Biochemist: The target is a DUF306 domain-containing protein from Sorangium cellulosum: MLALLLAIPCYGVPVTASEHDRLASNRLAGTQWVLVSFVEGTTESALPQGTNSTLKFSAGEPPLASGHAGCNWYHGSYRVERDRLSFGPIATTRMACLSEATAQHEPRYLRALETAGVFEVTPGRLTISYGEGRGVLVFRRA

The starting nanobody is: QVQLVESGGGLVQAGGSLRLSCAASGSLEDVILMGWYRQAPGKQRELVAAIVGNRIKVYADSVKGRFTLSRDNAKNTVYLQMNSLKPEDTAVYYCNVKLDGRYWGQGTQVTVSS

This is the structural model for those sequences.
């Protein structure tokens, strides 16, 4: 007889330490960013002329990231653990890019997100290391 | 909005040392990049050393192990310690801050004699 499952009451179940850390440390939730450049070693690469990439972190649950990659929109889940950022699988729209430069930029940007690691954030700047420290995405606040 | 004051350039013998400093006016809280570029005659300006964000230091391969970048946040000043200087380090060195735009110092000449 296993009908004893009654739902755990919302009251009286303590929030786990892991859940508290997640809630307390998500400094990205509700923020929006515009990509400024890639930095790899001393090479700083601007975006192709007329190309924008944006990144928005939802405030709600589930934690979703979304934006414009260059000519396609994208979204995926995100997770913040202390100073580390990771993205789940990223889905995109399938528009053809109008320029070859933008067509090359978009997958570079999305691959950088897929290998994200350490981040730093201030009121006006976000940096995300990618590729196990090979490079840094640099954003300004939208 | 941001003004940069550079100092420390000059003439030095190969193997010698110089220390460049660059003091910035205004807030650098949201600074994207602060550091040093150089431009030798007939060449494009190149990034030598910089702090990206608050703590990521990057160096050109040609200066790694010889140049050391540091920042004093209380004084809004970045320093470039240049050791074991070579004639190929001869250039005008520019302080740069990237914030809401790029801000440049006037440049300081570094000349390394053989």
């Amino acid at each position: 007889m296993l009908a004893l499952l009654l739902a755990i009451p919302c009251y009286g179940v303590p929030v786990t330490a892991s859940e508290h850390d997640r809630l307390a440390s998500n400094r990205l939730a509700g923020t929006q960013w515009v990509l400024v450049s890639f930095v790899e070693g001393t090479t700083e690469s601007a975006l192709p002329q007329g190309t924008n990439s944006t990144l928005k972190f939802s405030a709600g649950e589930p934690p979703l990231a979304s934006g414009h990659a260059g000519c396609n929109w994208y979204h995926g889940s995100y997770r913040v653990e202390r100073d580390r950022l990771s993205f789940g699988p990223i889905a995109t729209t399938r528009m053809a890019c109008l320029s070859e430069a933008t067509a090359q930029h978009e997958p570079r940007y999305l691959r950088a997100l897929e290998t994200a690691g350490v981040f730093e954030v201030t009121p006006g700047r976000l940096t995300i290391s990618y590729g196990e420290g090979r490079g840094v995405l640099v954003f300004r606040r939208a | 909005q941001v003004q940069l004051v550079e100092s420390g350039g000059g003439l030095v013998q190969a193997g010698g040392s110089l220390r460049l400093s660059c003091a910035a006016s205004g807030s650098l809280e949201d600074v994207i990049l602060m550091g040093w570029y150089r431009q030798a005659p007939g060449k494009q300006r190149e990034l030598v050393a910089a702090i990206v964000g608050n703590r990521i230091k990057v160096y050109a391969d040609s200066v790694k192990g010889r140049f050391t970048l540091s920042r004093d946040n209380a004084k809004n000043t970045v320093y470039l310690q240049m050791n074991s200087l070579k004639p190929e380090d001869t250039a005008v060195y520019y302080c740069n801050v990237k914030l809401d735009g790029r801000y440049w110092g006037q440049g300081t000449q570094v000349t390394v004699s053989s």

How does it sit?

Structural biologist: Against the target's strands and adjoining loops. Numbering each chain sequentially, CDR1 meets target residues Thr122 to Arg125, plus Val36 and Val138. CDR2 covers Val39 and Val136 and reaches Asp83 and Glu120, while CDR3 pairs with Glu44. These structures and all the binding effects, however plausible, are computed rather than measured.

Biochemist: The first mutant combines Ile32Met and Val58Ala. The binder's Ile32 rests on target Val36, Arg125 and Val138, and its Val58 on target Gly41. A help, a hindrance, or neither?

Structural biologist: A predicted help, so this becomes the incumbent, the design we build on. Met32 keeps those contacts and adds target Arg140, while Ala58 still meets Gly41. Methionine's longer reach may matter, but either substitution could be responsible.

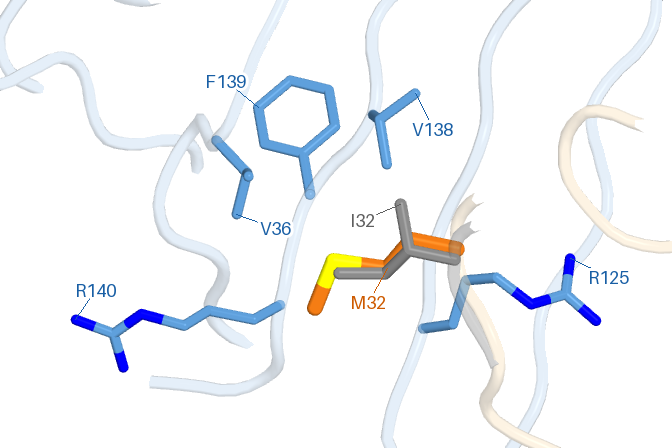
Ile32Met beside target Val36, Arg125, Val138 and Arg140, with the old side chain gray, the new one orange and target residues blue. Dashes in these pictures mark polar contacts in a single prediction; some don't hold up in repeat predictions, and the text doesn't count them.

Biochemist: Binder Arg55 forms salt bridges with target Asp83 and Glu120, and binder Arg102 with Glu44. Should I expect Arg55His with Arg102Leu to leave binding intact, or change it?

Structural biologist: Expect a change for the worse, so the incumbent stays. His55 only grazes Glu120, and Leu102 finds no lasting partner. Losing positive charge at both acidic sites is the likely cost.

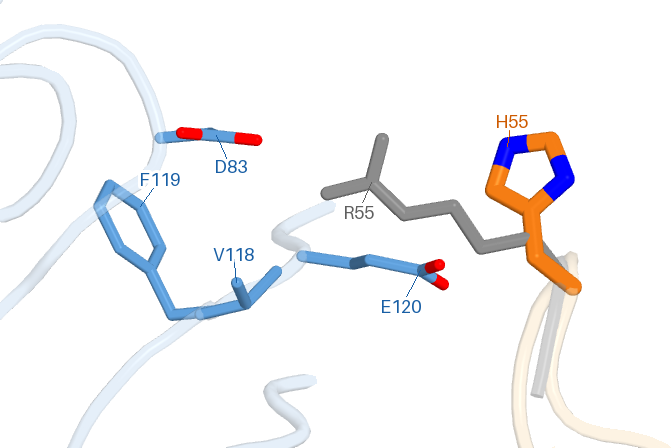
Arg55His near target Asp83 and Glu120.

Biochemist: Binder Asp30 hydrogen-bonds to target Thr122 and the Gly124 backbone. Does Asp30Asn, with Arg55Leu at that salt-bridging position, undermine what the incumbent does well?

Structural biologist: Yes, severely, in the predictions. Asn30 keeps the hydrogen bonds, while Leu55 lies against target Val118, Phe119, Glu120 and Thr127 without salt bridges. Both substitutions remove a charge, and the new packing apparently cannot compensate.

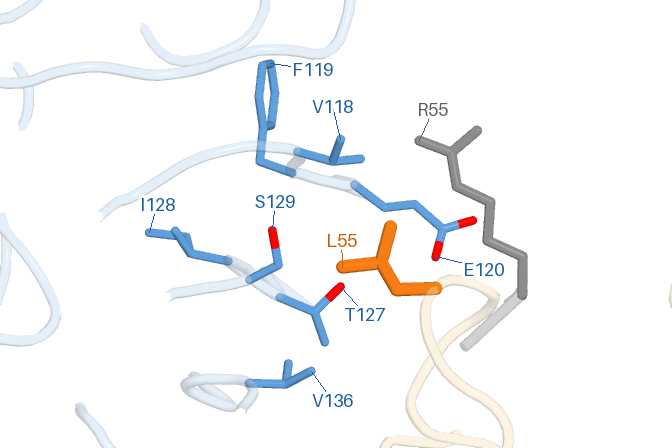
Arg55Leu among target Val118, Phe119, Glu120 and Thr127.

Biochemist: In CDR2, Asn54 makes a backbone hydrogen bond to target Glu120, and Ile56 touches target Val136. Is Asn54Glu with Ile56Phe likely to strengthen binding?

Structural biologist: Yes, that is the prediction, and both join the incumbent. Glu54 keeps the backbone bond, packs against Glu120 and gains a salt bridge to target Arg125. Phe56 stays on Val136. Charge pairing and a broader hydrophobic face could both contribute.

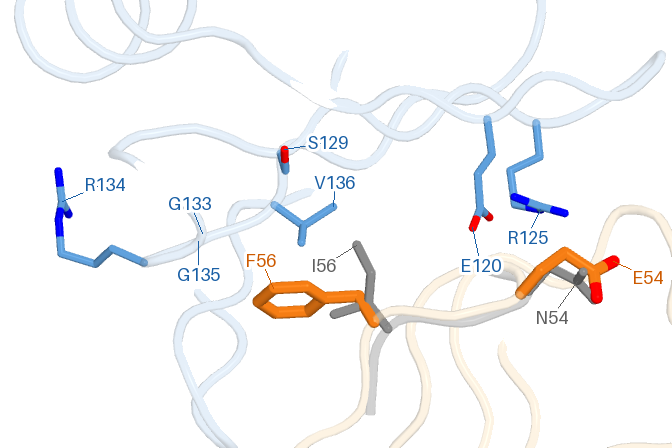
Ile56Phe and Asn54Glu with target Glu120, Arg125 and Val136.

Biochemist: Binder Gly53 skims target Glu120, Arg125 and Thr127, and Arg102 pairs with Glu44. Tell me whether Gly53Glu with Arg102Lys binds better or worse than the incumbent.

Structural biologist: Far worse, as computed. The binder cannot be placed reliably, so there are no contacts to interpret. Lysine preserves the charge, which makes me suspect that glutamate lacks room at 53, though neither is tested alone.

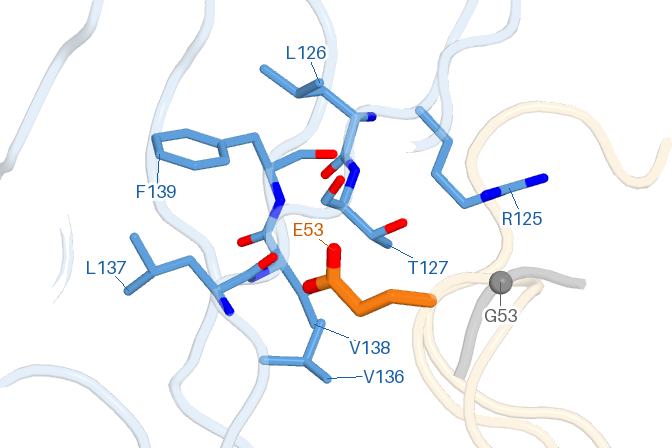
Gly53Glu laid onto the earlier design's pose, near target Arg125, Thr127 and Val138.

Biochemist: Binder Asp30 holds the target's Thr122 and Gly124, and Glu54 meets its Glu120 and Arg125. What is your verdict on Asp30Phe with Glu54Tyr?

Structural biologist: A major predicted hindrance, again with no dependable binding arrangement. Replacing both carboxylates with bulky rings probably sacrifices polar contacts around that target loop.

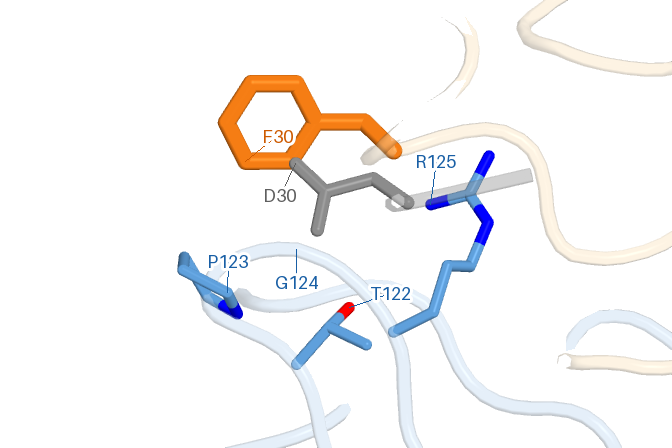
Asp30Phe beside target Thr122, Pro123, Gly124 and Arg125.

Biochemist: Would Phe56Leu alone, replacing the binder's ring on target Val136, preserve binding or change it?

Structural biologist: Modelled binding changes for the worse. Leu56 still touches Val136, but binder Glu54 loses its packing against Glu120. The broad ring seems to suit this surface better than a smaller aliphatic group, and it stays.

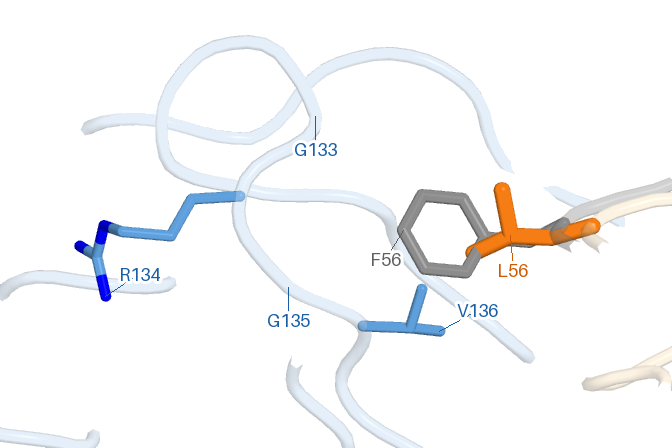
Phe56Leu beside target Gly133 through Val136.

Biochemist: Binder Leu33 contacts target Val39, Glu44 and Val138, while Tyr59 just brushes target Thr42. Does Leu33Asn with Tyr59Asp undermine the incumbent?

Structural biologist: No, it keeps pace in the predictions, though it isn't adopted. Asn33 hardly reaches leucine's partners, Asp59 remains peripheral, and binder Lys98 loses its packing against Glu44. That suggests leucine's contacts are dispensable.

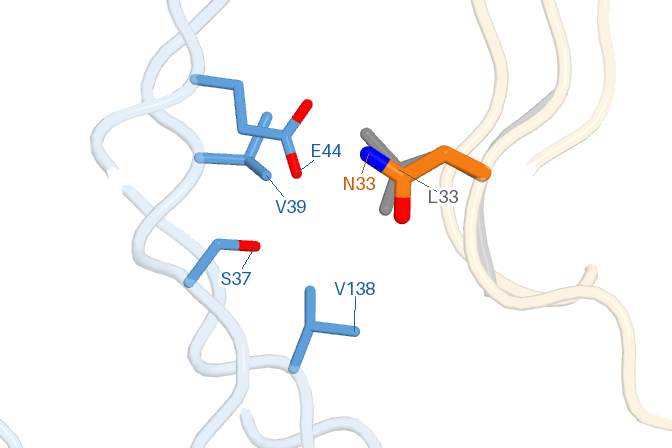
Leu33Asn near target Val39, Glu44 and Val138.

Biochemist: Is Phe56Ala with Tyr59Arg likely to strengthen binding? Those binder rings lie on Val136 and at the edge of Thr42, respectively.

Structural biologist: No, it is expected to weaken it. Ala56 scarcely reaches target Glu120 and Val136, Arg59 stays marginal, and binder Glu29, Leu33 and Arg55 each lose a contact. Given the leucine result at 56, the missing phenylalanine is the likelier cause.

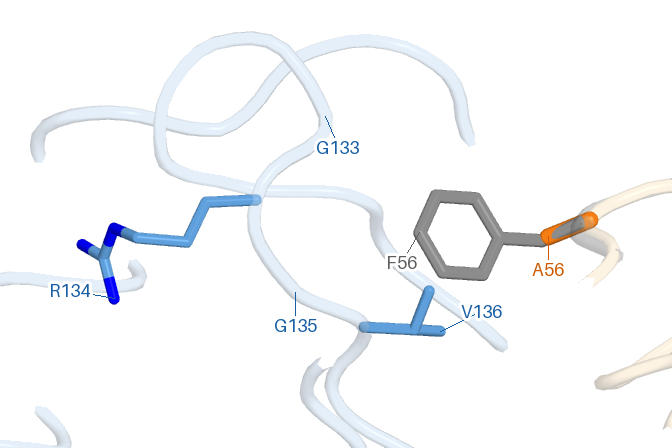
Phe56Ala beside target Gly133 through Val136.

Biochemist: Binder Leu33 sits against Val39, Glu44 and Val138, and Ala58 against target Gly41 and Thr42. Is Leu33Lys with Ala58His better or worse than the incumbent?

Structural biologist: Worse, by prediction. Lys33 trades its packing for a salt bridge to Glu44, and His58 keeps only Gly41. Since CDR3 already pairs with Glu44, another positive charge may add little, and histidine may fit the loop poorly.

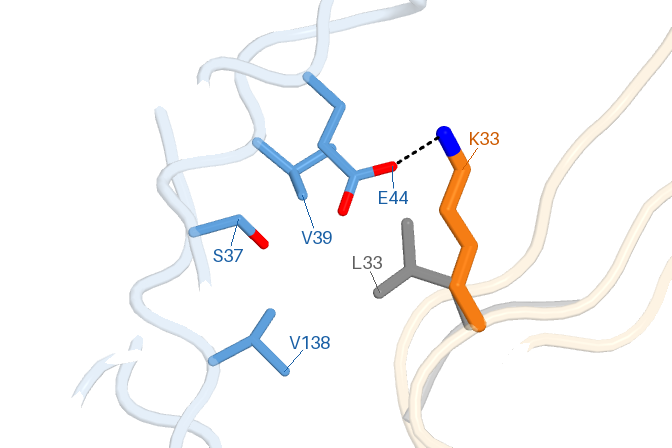
Leu33Lys near target Val39, Glu44 and Val138.

Biochemist: Binder Glu54 pairs with target Arg125, and Arg55 with target Asp83 and Glu120. Do Glu54Arg and Arg55Leu together help, hinder, or neither?

Structural biologist: They hinder computed binding. Arg54 retains the backbone bond and packing with Glu120, and Leu55 touches Val118 and Glu120, but their salt bridges are gone. Placing a positive charge near Arg125 may add to the cost.

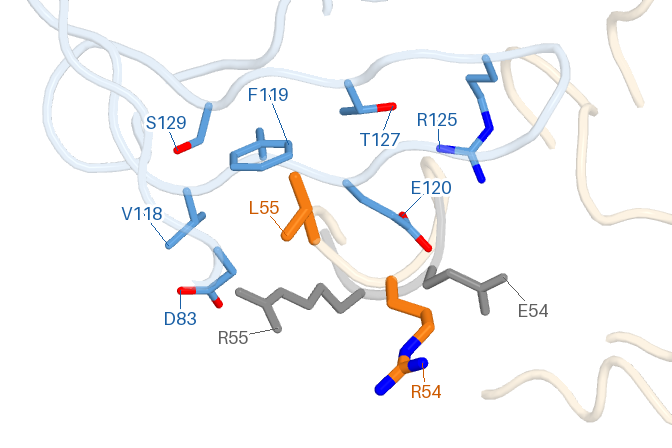
Arg55Leu and Glu54Arg with target Asp83, Val118, Glu120 and Arg125.

Biochemist: Asp30Thr changes the binder residue bonded to Thr122 and Gly124, and Tyr59Phe the one brushing Thr42. Should I expect that pair to leave binding intact?

Structural biologist: No, expect it to be much worse. Thr30 makes no stable contact, Phe59 remains peripheral, and binder Met32 and Leu33 lose packing, although CDR2 gains some. Threonine probably cannot reproduce aspartate's hydrogen-bond geometry, loosening CDR1.

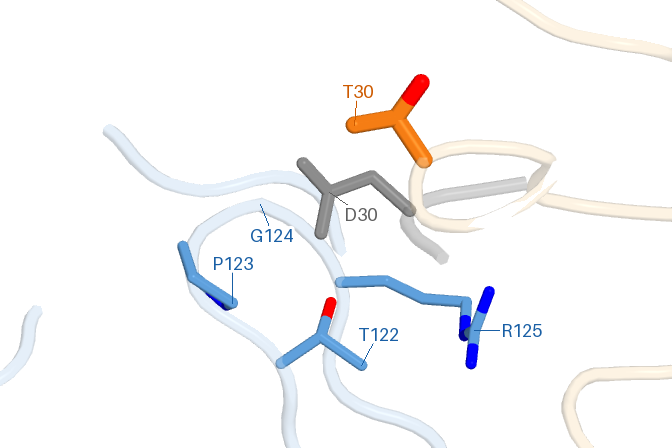
Asp30Thr beside target Thr122 through Arg125.

Biochemist: Does Asp30Tyr with Glu54Asn undermine the incumbent? They replace that same loop-binding aspartate and the glutamate paired with target Arg125.

Structural biologist: Yes, heavily, as modelled. Tyr30 leans on target Pro123 and Gly124 without the hydrogen bonds, and Asn54 keeps only its backbone bond to Glu120. Ring packing seems a poor exchange for those polar contacts.

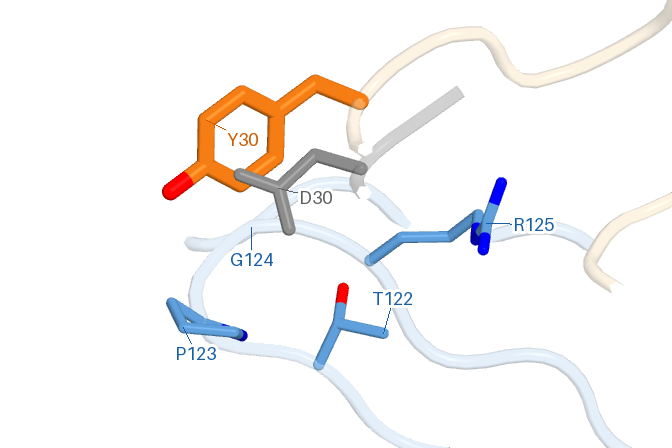
Asp30Tyr beside target Thr122 through Arg125.

Biochemist: Is Leu33Ile alone likely to strengthen binding, where the binder's leucine touches Val39, Glu44 and Val138?

Structural biologist: Yes, it is predicted to, and this becomes the incumbent. Ile33 packs against Glu44 only, so the contacts don't explain the gain. Branching nearer the backbone might steady the local conformation, but that is conjecture.

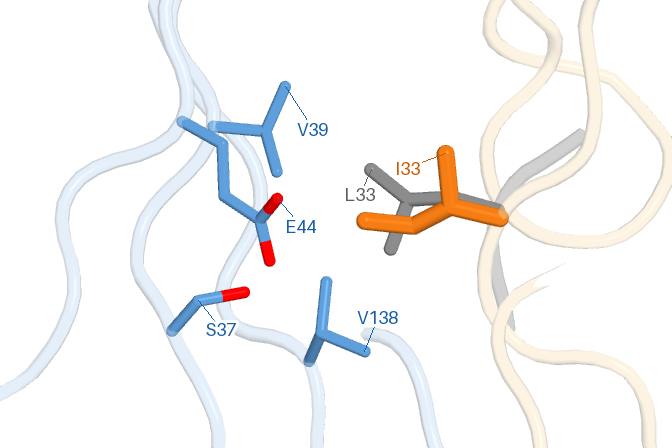
Leu33Ile near target Val39, Glu44 and Val138.

Biochemist: Binder Val52 nestles against target Val39 and Val136. Tell me whether Val52His leaves binding better or worse.

Structural biologist: Far worse in the model, so valine stays. His52 keeps Val39 but loses Val136, although binder Lys98 gains contact with target Val36. A larger, polar ring probably suits this hydrophobic patch poorly.

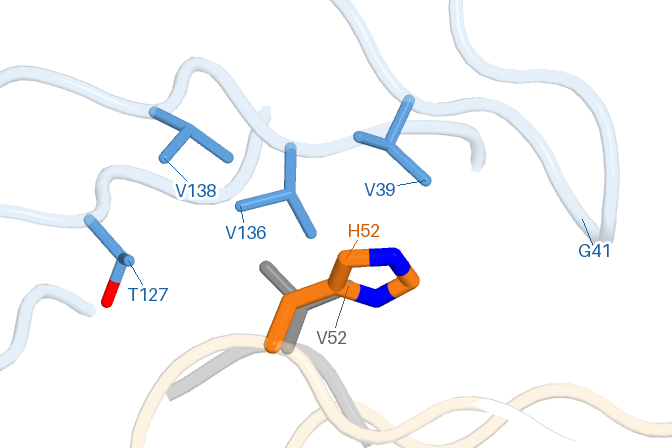
Val52His near target Val39 and Val136.

Biochemist: Which design comes out best overall?

Structural biologist: The one carrying Ile32Met, Leu33Ile, Asn54Glu, Ile56Phe and Val58Ala. It is predicted to bind far better than the start, with a confidently modelled interface. Its sequence is: QVQLVESGGGLVQAGGSLRLSCAASGSLEDVMIMGWYRQAPGKQRELVAAIVGERFKAYADSVKGRFTLSRDNAKNTVYLQMNSLKPEDTAVYYCNVKLDGRYWGQGTQVTVSS

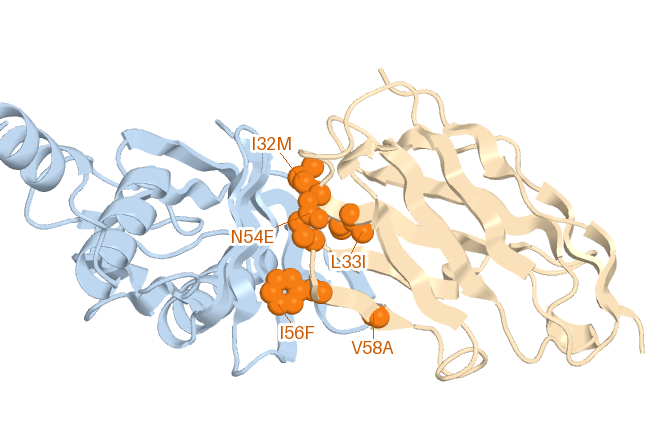
The final complex, with the target pale blue, the binder pale orange and side chains that differ from the start as orange spheres.

Biochemist: So what does this target want from a binder?

Structural biologist: The predictions favor hydrophobic cover for its strand valines, surrounded by matched polar contacts. Single substitutions support a compact valine at binder position 52, against target Val39 and Val136; phenylalanine at 56, which ends up against target Val118, Ser129 and Val136; and isoleucine over leucine at 33.

The remaining evidence comes from paired substitutions. It favors binder Asp30 for hydrogen bonds to target Thr122 and Gly124, Glu54 opposite target Arg125, and Arg55 beside target Asp83 and Glu120. Binder Lys98 and Arg102 supply positive charge at target Glu44, though Lys98 is never varied. Flexible Met32 and small Ala58 are favored together, while position 59 contributes little contact.

The predictions argue against histidine at 52, smaller side chains at 56, replacing Asp30 or stripping the charge pairs, and, less certainly, against crowding Gly53. A new contact is no guarantee of improvement, especially when it costs an existing hydrogen bond or salt bridge.